# Mutating an antibody Fv against a DUF4180 protein

The target is a DUF4180 domain-containing protein from unclassified Massilia.

Target sequence: MTTPADNILQLHGQNVLHCTADGPVISRPGDLNDLMGHAFGHKVCWLVLDKARLSPDFFVLRTRFAGEAIQKLITHGLKLAIVGDLSAELDASEALRDFIRESNRGSSVWFLADLPAVEVRLQHLN

Starting Fv: VH: EVQLVQSGAEVKKPGESLKISCKGSGYRFTYFFIGWVRQMPGKGLEWMGDIEPADSNTYYSEKFKVQVTISADKSISTAYLQWSSLKASDTAMYYCARGLKYLLLVLAYWGQGTLVTVSS VL: DIVMTQTPLSLSVTPGQPASISCRSSQSSLDEDDDPPVHWYLQKPGQSPQLLIYETSERFEGVPDRFSGSGSGTDFTLKISRVEAEDVGVYYCMQLGPYSDTFGQGTKVEIK

Predicted structure:
Amino acid sequence: MTTPADNILQLHGQNVLHCTADGPVISRPGDLNDLMGHAFGHKVCWLVLDKARLSPDFFVLRTRFAGEAIQKLITHGLKLAIVGDLSAELDASEALRDFIRESNRGSSVWFLADLPAVEVRLQHLN
Amino acid sequence: EVQLVQSGAEVKKPGESLKISCKGSGYRFTYFFIGWVRQMPGKGLEWMGDIEPADSNTYYSEKFKVQVTISADKSISTAYLQWSSLKASDTAMYYCARGLKYLLLVLAYWGQGTLVTVSS
Amino acid sequence: DIVMTQTPLSLSVTPGQPASISCRSSQSSLDEDDDPPVHWYLQKPGQSPQLLIYETSERFEGVPDRFSGSGSGTDFTLKISRVEAEDVGVYYCMQLGPYSDTFGQGTKVEIK
Repeated sequence: MTTPADNILQLHGQNVLHCTADGPVISRPGDLNDLMGHAFGHKVCWLVLDKARLSPDFFVLRTRFAGEAIQKLITHGLKLAIVGDLSAELDASEALRDFIRESNRGSSVWFLADLPAVEVRLQHLN
Repeated sequence: EVQLVQSGAEVKKPGESLKISCKGSGYRFTYFFIGWVRQMPGKGLEWMGDIEPADSNTYYSEKFKVQVTISADKSISTAYLQWSSLKASDTAMYYCARGLKYLLLVLAYWGQGTLVTVSS
Repeated sequence: DIVMTQTPLSLSVTPGQPASISCRSSQSSLDEDDDPPVHWYLQKPGQSPQLLIYETSERFEGVPDRFSGSGSGTDFTLKISRVEAEDVGVYYCMQLGPYSDTFGQGTKVEIK
């Protein structure tokens, strides 16, 4: 379900669905279905989620929340940026640090500090 | 090329301990979960548990949680499955397998299996 | 705990004919709109299991396109459009949970 916290933006030639901290928490991959439908209806390429929109289980790799959510998005042609302070999560898990580092070297899944950082990265893709 | 090479077949008696190994090569060992799967003679596949080698976090099937110990030594890219006291009912083929991707724990790359026979 | 039920448990197929294997996840899933995916494996005689299909419909690298997967909710299907001699073995579906995984009981496929 989309909310007023979910905004369509155009950044460097790309349509972005920006989901700010004030919206409901996404606790399972299925909770992404309405956002994905919204994204397709507006030809969105990137879903930008504030960390606060994700249950903590997203950052526990064994729950498979992150893996299944990312696979679902990528399979449907969507890319993902998660924004927010991940210091605590990174301190707690070497596996998560490694995953985030490798993801940030790619072009499909990013973990960045904020929306301005996403905008800078999108500029470099073009 | 991703490879998982398991230790050789074992013939043991009830009450003995055993530790079998699974050595990964051709990829960065700490980036992927390693799962263990049991197959009893003539039976299907049973997930036993898995390990995240980077943090040594282990997760067990409730059936196997008190029966085996899963561990890893990331310095030699090796995962282990261990019994402190074998039973005849532990006679089975044991497979290790690596996850498909960082976050997809779908068991994609399998070892050749280790046959464990426990008989008096 | 999720229970994965496969049907049929045994299947005898004339070479070149199609085959279809069903897998049902137990109703203990609480949210039918959250369709957890199913994965399919083949264990050929005397070999380790090999991944065929992951995430319900994605073919693993090197898997021939005569294999396809589909499904949603609790009902999933693996299809082989034309069975070949090399396709004999036992097929397993599997579903991953947050902290546990479950295989189906297997479907043995033989050539007539």

Nothing here is measured; all structures and effects on binding are computed predictions.

## CDR-H2 and CDR-L1

The first variant carries H:A54L (H: and L: mark the binder's heavy and light chains, target residues have no prefix, and each chain is numbered sequentially). Judged against the template, the best design so far and initially the starting Fv, its predicted hold on the target is far looser. H:A54, in CDR-H2, rests against the helical residues E94 and A95. With leucine, the binder cannot be placed reliably, which suggests there is little room for a larger side chain.

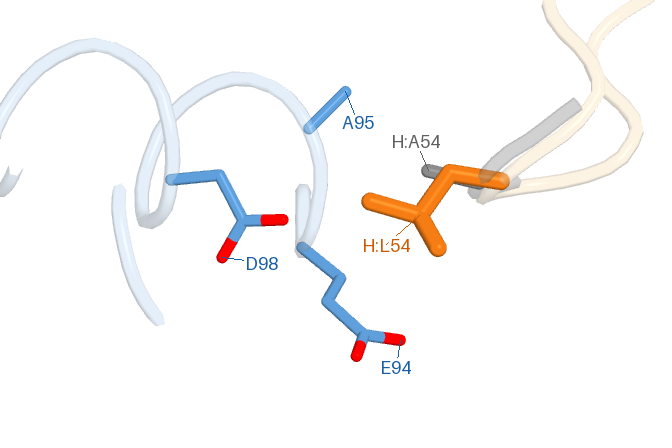
H:A54L beside E94, A95 and D98, with the old side chain in gray, the new one in orange and target residues in blue. The close-ups each come from a single predicted structure, whose polar contacts are dashed; the text counts only contacts that most of the models share.

The L:D33I variant is predicted to bind about as well as the template, which stays unchanged. In CDR-L1, the aspartate only grazes N33, and isoleucine merely brushes R28, G30 and N33. Packing against R28 passes from L:D34 to L:E32, apparently an even trade.

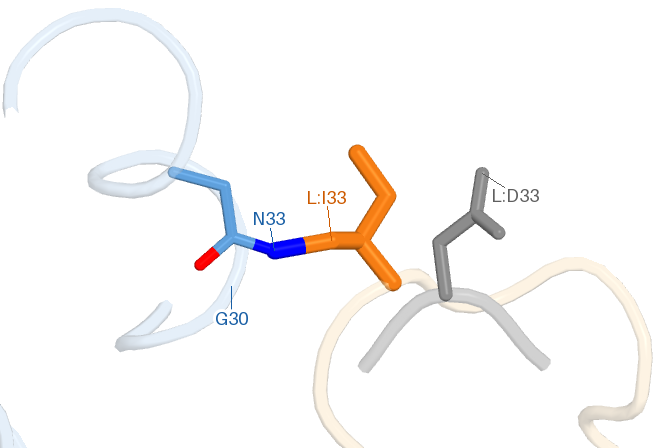
L:D33I with target residues G30 and N33.

## CDR-H3 and the surface around R62

Benchmarked against the template, H:G99D ranks higher for predicted binding and is carried forward. Neither residue at this CDR-H3 position keeps a lasting contact with the target. Elsewhere, H:L104 gains packing against E68 and L:D31 forms a salt bridge with R28, while R62 loses its packing with H:D50 and its backbone hydrogen bond with L:P98. The benefit may be indirect, through a change in how the loop sits.

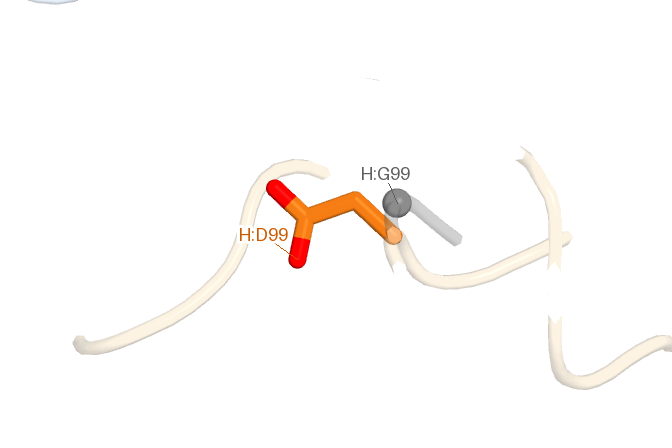
H:G99D, with no target residue near enough to draw.

With H:L103Y, the modelled hold on the target is firmer than the template's, so this mutation is also kept. Tyrosine lies against L61 and F99, just as leucine does, and its CDR-H3 neighbor H:Y102 now reaches I70. A broad aromatic ring plausibly fills this hydrophobic patch better and helps position the residue beside it.

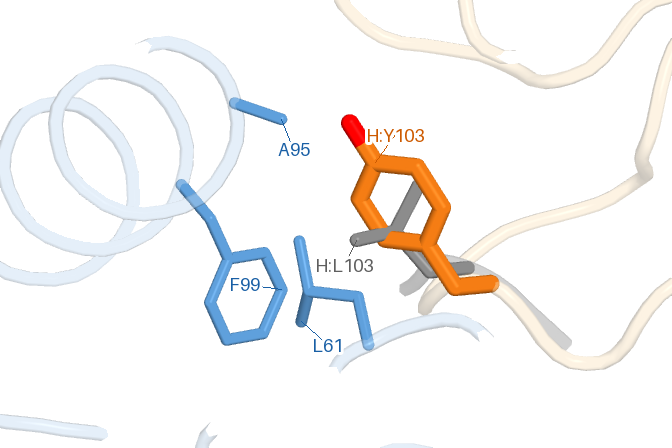
H:L103Y with target residues L61, A95 and F99.

The H:D50T variant is expected to be a far weaker binder than the template. In CDR-H2, H:D50 forms a salt bridge with R62, whereas neutral threonine has no persistent target contact. Losing that charge pair is the likely cost, and a new hydrogen bond from L:D33 to N33 does not make up for it.

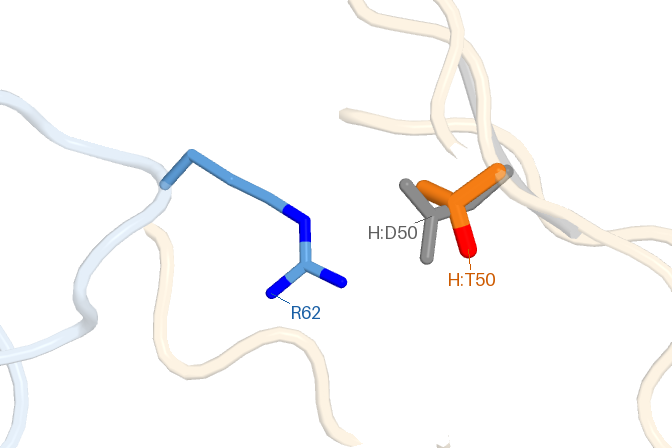
H:D50T beside target residue R62.

H:L104S ranks far below the template for computed binding. The CDR-H3 leucine covers G67, E68 and Q71 on a target helix, while serine only skims R64. Nearby packing shifts too: H:Y102 leaves I70, H:Y103 trades L61 for G67, and H:F33 and H:D50 settle against L61 and R62, respectively. Because G67 has no side chain, it probably leaves a hollow that leucine can fill and a small, polar serine cannot.

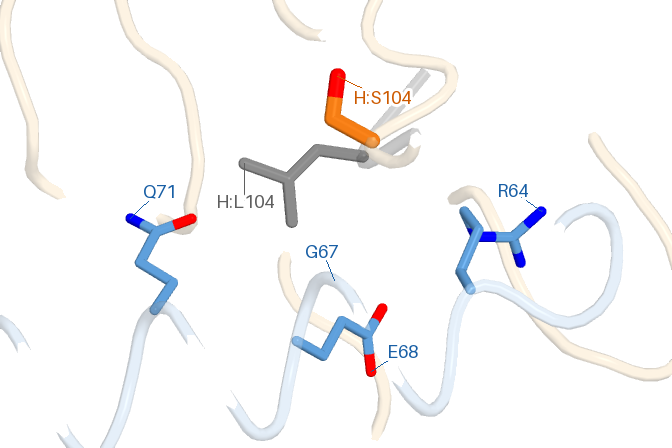
H:L104S with target residues R64, G67, E68 and Q71.

Judged against the template, the H:L104N variant's predicted hold is looser. Asparagine keeps the contact with G67 but gives up E68 and Q71. It is closer to leucine in size than serine is, which may explain the milder loss, yet its polar amide seems a poor substitute for a hydrophobic tip. The template retains H:L104.

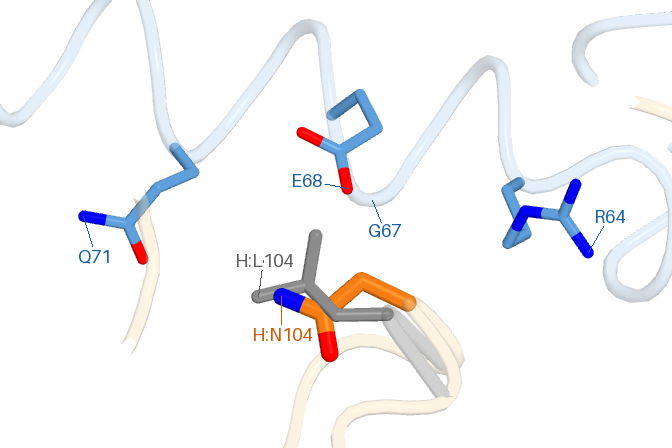
H:L104N with target residues R64, G67, E68 and Q71.

## CDR-H2 at S93, E94 and A95

The H:D55G variant is modelled as a much weaker binder than the template. H:D55 sits against S93 and E94, hydrogen bonding to S93 and to the backbone of E94 and A95. Glycine sustains none of this, and H:Y102 also loses I70. The aspartate lies near the like charge of E94, but its bonds appear to outweigh any repulsion.

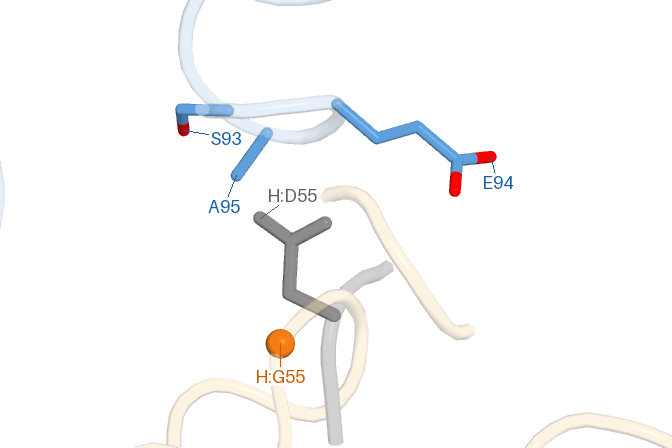
H:D55G with target residues S93, E94 and A95.

Benchmarked against the template, H:D55N ranks far lower for predicted binding, and the aspartate stays. The modelled complex is too uncertain to show what asparagine touches. Since the two side chains have nearly the same shape, the carboxylate itself probably matters. E94 and A95 lie where a loop enters a helix, a place where exposed backbone NH groups often favor a negatively charged acceptor.

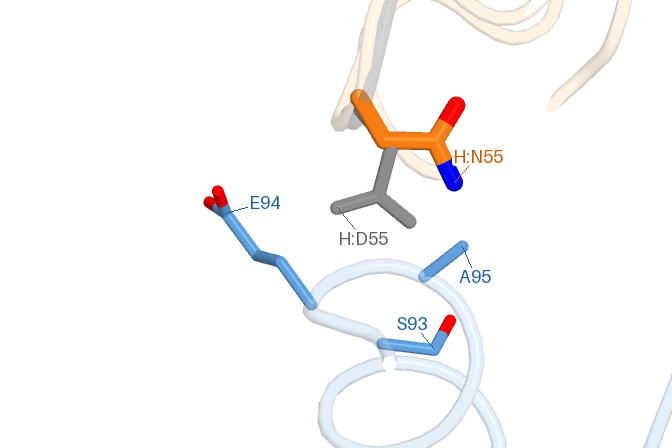
H:D55N, laid onto the template's pose, with target residues S93, E94 and A95.

## CDR-H3 and the light-chain framework

With H:Y103I, the computed grip on the target is looser than the template's. Isoleucine keeps F99 but exchanges L61 for G67, while H:Y102 loses I70 and H:L104 loses E68. A new salt bridge from L:D101 to R62 and a hydrogen bond from L:D33 to N33 do not compensate. The smaller, branched side chain may support the loop's packing less well than a ring.

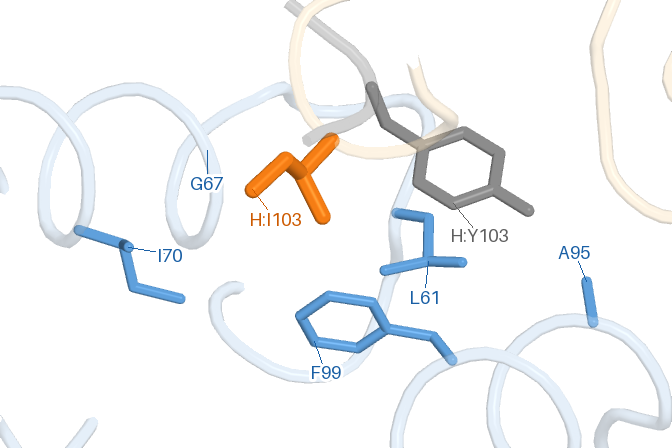
H:Y103I with target residues L61, G67, I70, A95 and F99.

The H:Y103W variant is expected to differ little from the template in binding. Tryptophan meets the same partners, L61 and F99, and L:D33 gains a hydrogen bond to N33. Together with the leucine and isoleucine results, this suggests that an aromatic surface matters more here than the tyrosine hydroxyl. The template keeps tyrosine.

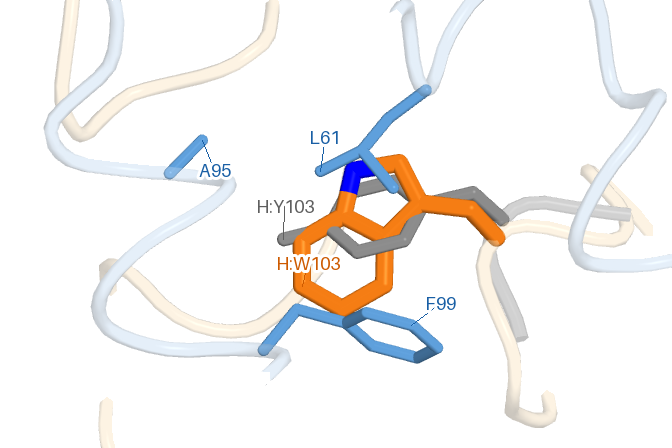
H:Y103W with target residues L61, A95 and F99.

L:Y54F ranks about level with the template for predicted binding and is not adopted. This framework position makes only glancing contact with Q71, with or without its hydroxyl, so that group seems dispensable. L:D33 gains packing and a hydrogen bond with N33, a reminder that added contacts need not improve a design.

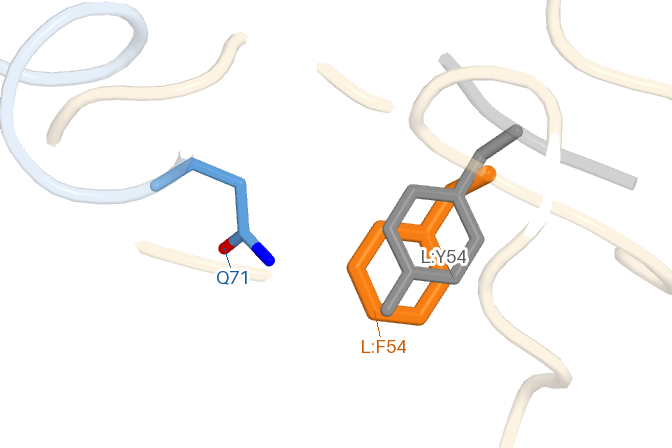
L:Y54F beside target residue Q71.

## The heavy-chain loops at R62 and F99

Judged against the template, the H:N57D variant's predicted hold is far firmer, and it becomes the new template. In CDR-H2, asparagine has no stable target contact, whereas aspartate makes a salt bridge and a backbone hydrogen bond with R62. Meanwhile H:L105 comes away from R62, and L:D33 settles against G30. The gain probably comes from giving this arginine, already paired with H:D50, another acidic partner with almost no change in bulk.

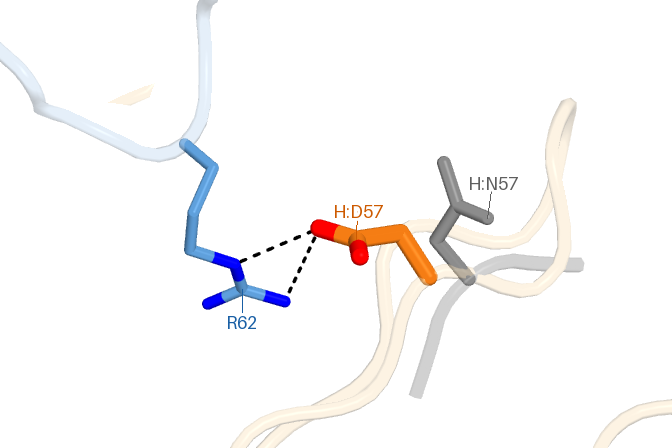
H:N57D beside target residue R62.

The H:Y59T variant is predicted to be a far weaker binder than the template. The CDR-H2 tyrosine lies against R62, and threonine replaces that packing with a hydrogen bond. Aromatic rings pair well with arginine's flat, positively charged end, and a hydrogen bond that must compete with water is apparently worth much less.

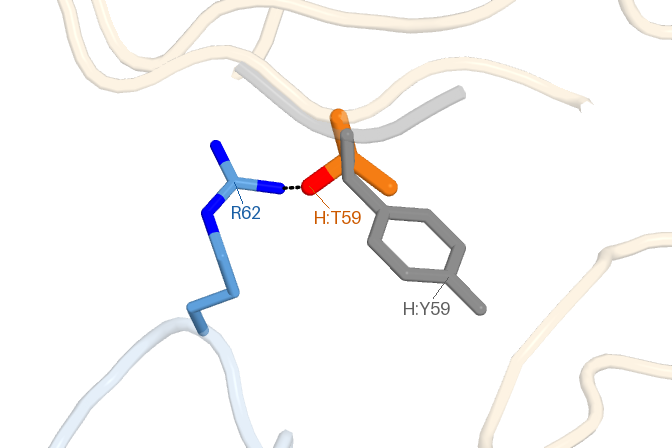
H:Y59T beside target residue R62.

Benchmarked against the template that now includes H:N57D, H:Y103I ranks far lower for modelled binding. This time isoleucine keeps both L61 and F99 and adds G67, but H:Y102 loses G67 and I70. In both backgrounds, then, part of the cost seems to arise at the neighboring residue.

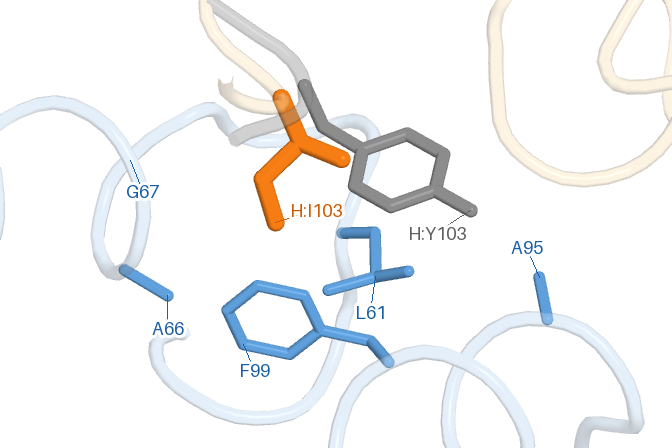
H:Y103I with target residues L61, A66, G67, A95 and F99.

With H:Y102V, the expected hold on the target is much looser than the template's. The CDR-H3 tyrosine spans G67, I70 and F99, while valine reaches only F99. Valine is hydrophobic but appears too short to bridge these separate stretches of the target.

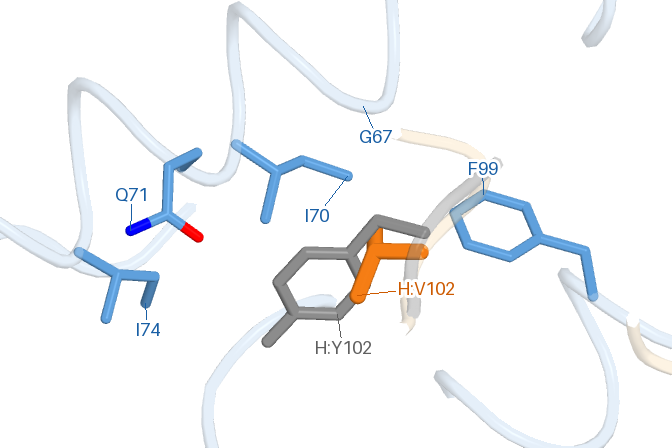
H:Y102V with target residues G67, I70, Q71, I74 and F99.

## The whole interface

The best design is H:N57D + H:G99D + H:L103Y, which ranks far above the starting Fv for predicted binding and has a confidently modelled interface.

Final Fv: VH: EVQLVQSGAEVKKPGESLKISCKGSGYRFTYFFIGWVRQMPGKGLEWMGDIEPADSDTYYSEKFKVQVTISADKSISTAYLQWSSLKASDTAMYYCARDLKYYLLVLAYWGQGTLVTVSS VL: DIVMTQTPLSLSVTPGQPASISCRSSQSSLDEDDDPPVHWYLQKPGQSPQLLIYETSERFEGVPDRFSGSGSGTDFTLKISRVEAEDVGVYYCMQLGPYSDTFGQGTKVEIK

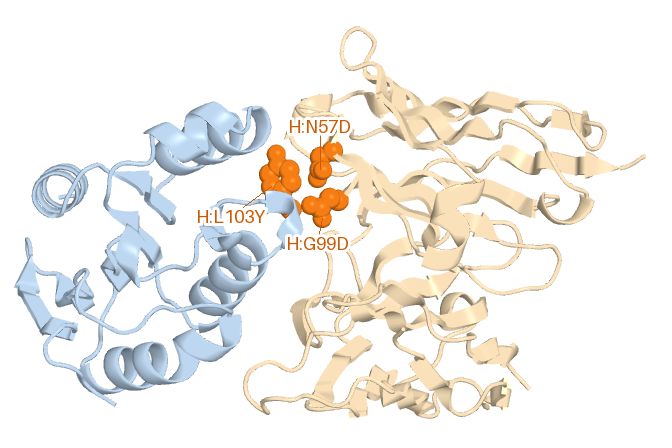
The final complex, with the target in pale blue, the binder in pale orange and the side chains that differ from the start as orange spheres.

The predictions favor a binder that surrounds R62 with acidic and aromatic side chains: aspartates at H:50 and H:57, and tyrosine at H:59. Where the target enters a helix at S93, E94 and A95, they favor a small residue at H:54 and aspartate at H:55, despite the nearby negative charge.

In CDR-H3, they favor large side chains that pack well: tyrosine at H:102 across G67, I70 and F99, tyrosine or tryptophan at H:103 against L61 and F99, and leucine at H:104 over G67, E68 and Q71. Aspartate is preferred to glycine at H:99, probably for an indirect reason. The light chain adds salt bridges from L:D31 and L:D34 to R28, though no variant tests them directly, and the mutations at L:33 and L:54 make little predicted difference.

The predictions argue against adding bulk at H:54, removing the charge at H:50 or H:55, replacing the rings at H:59, H:102 or H:103 with smaller branched side chains, and making H:104 polar.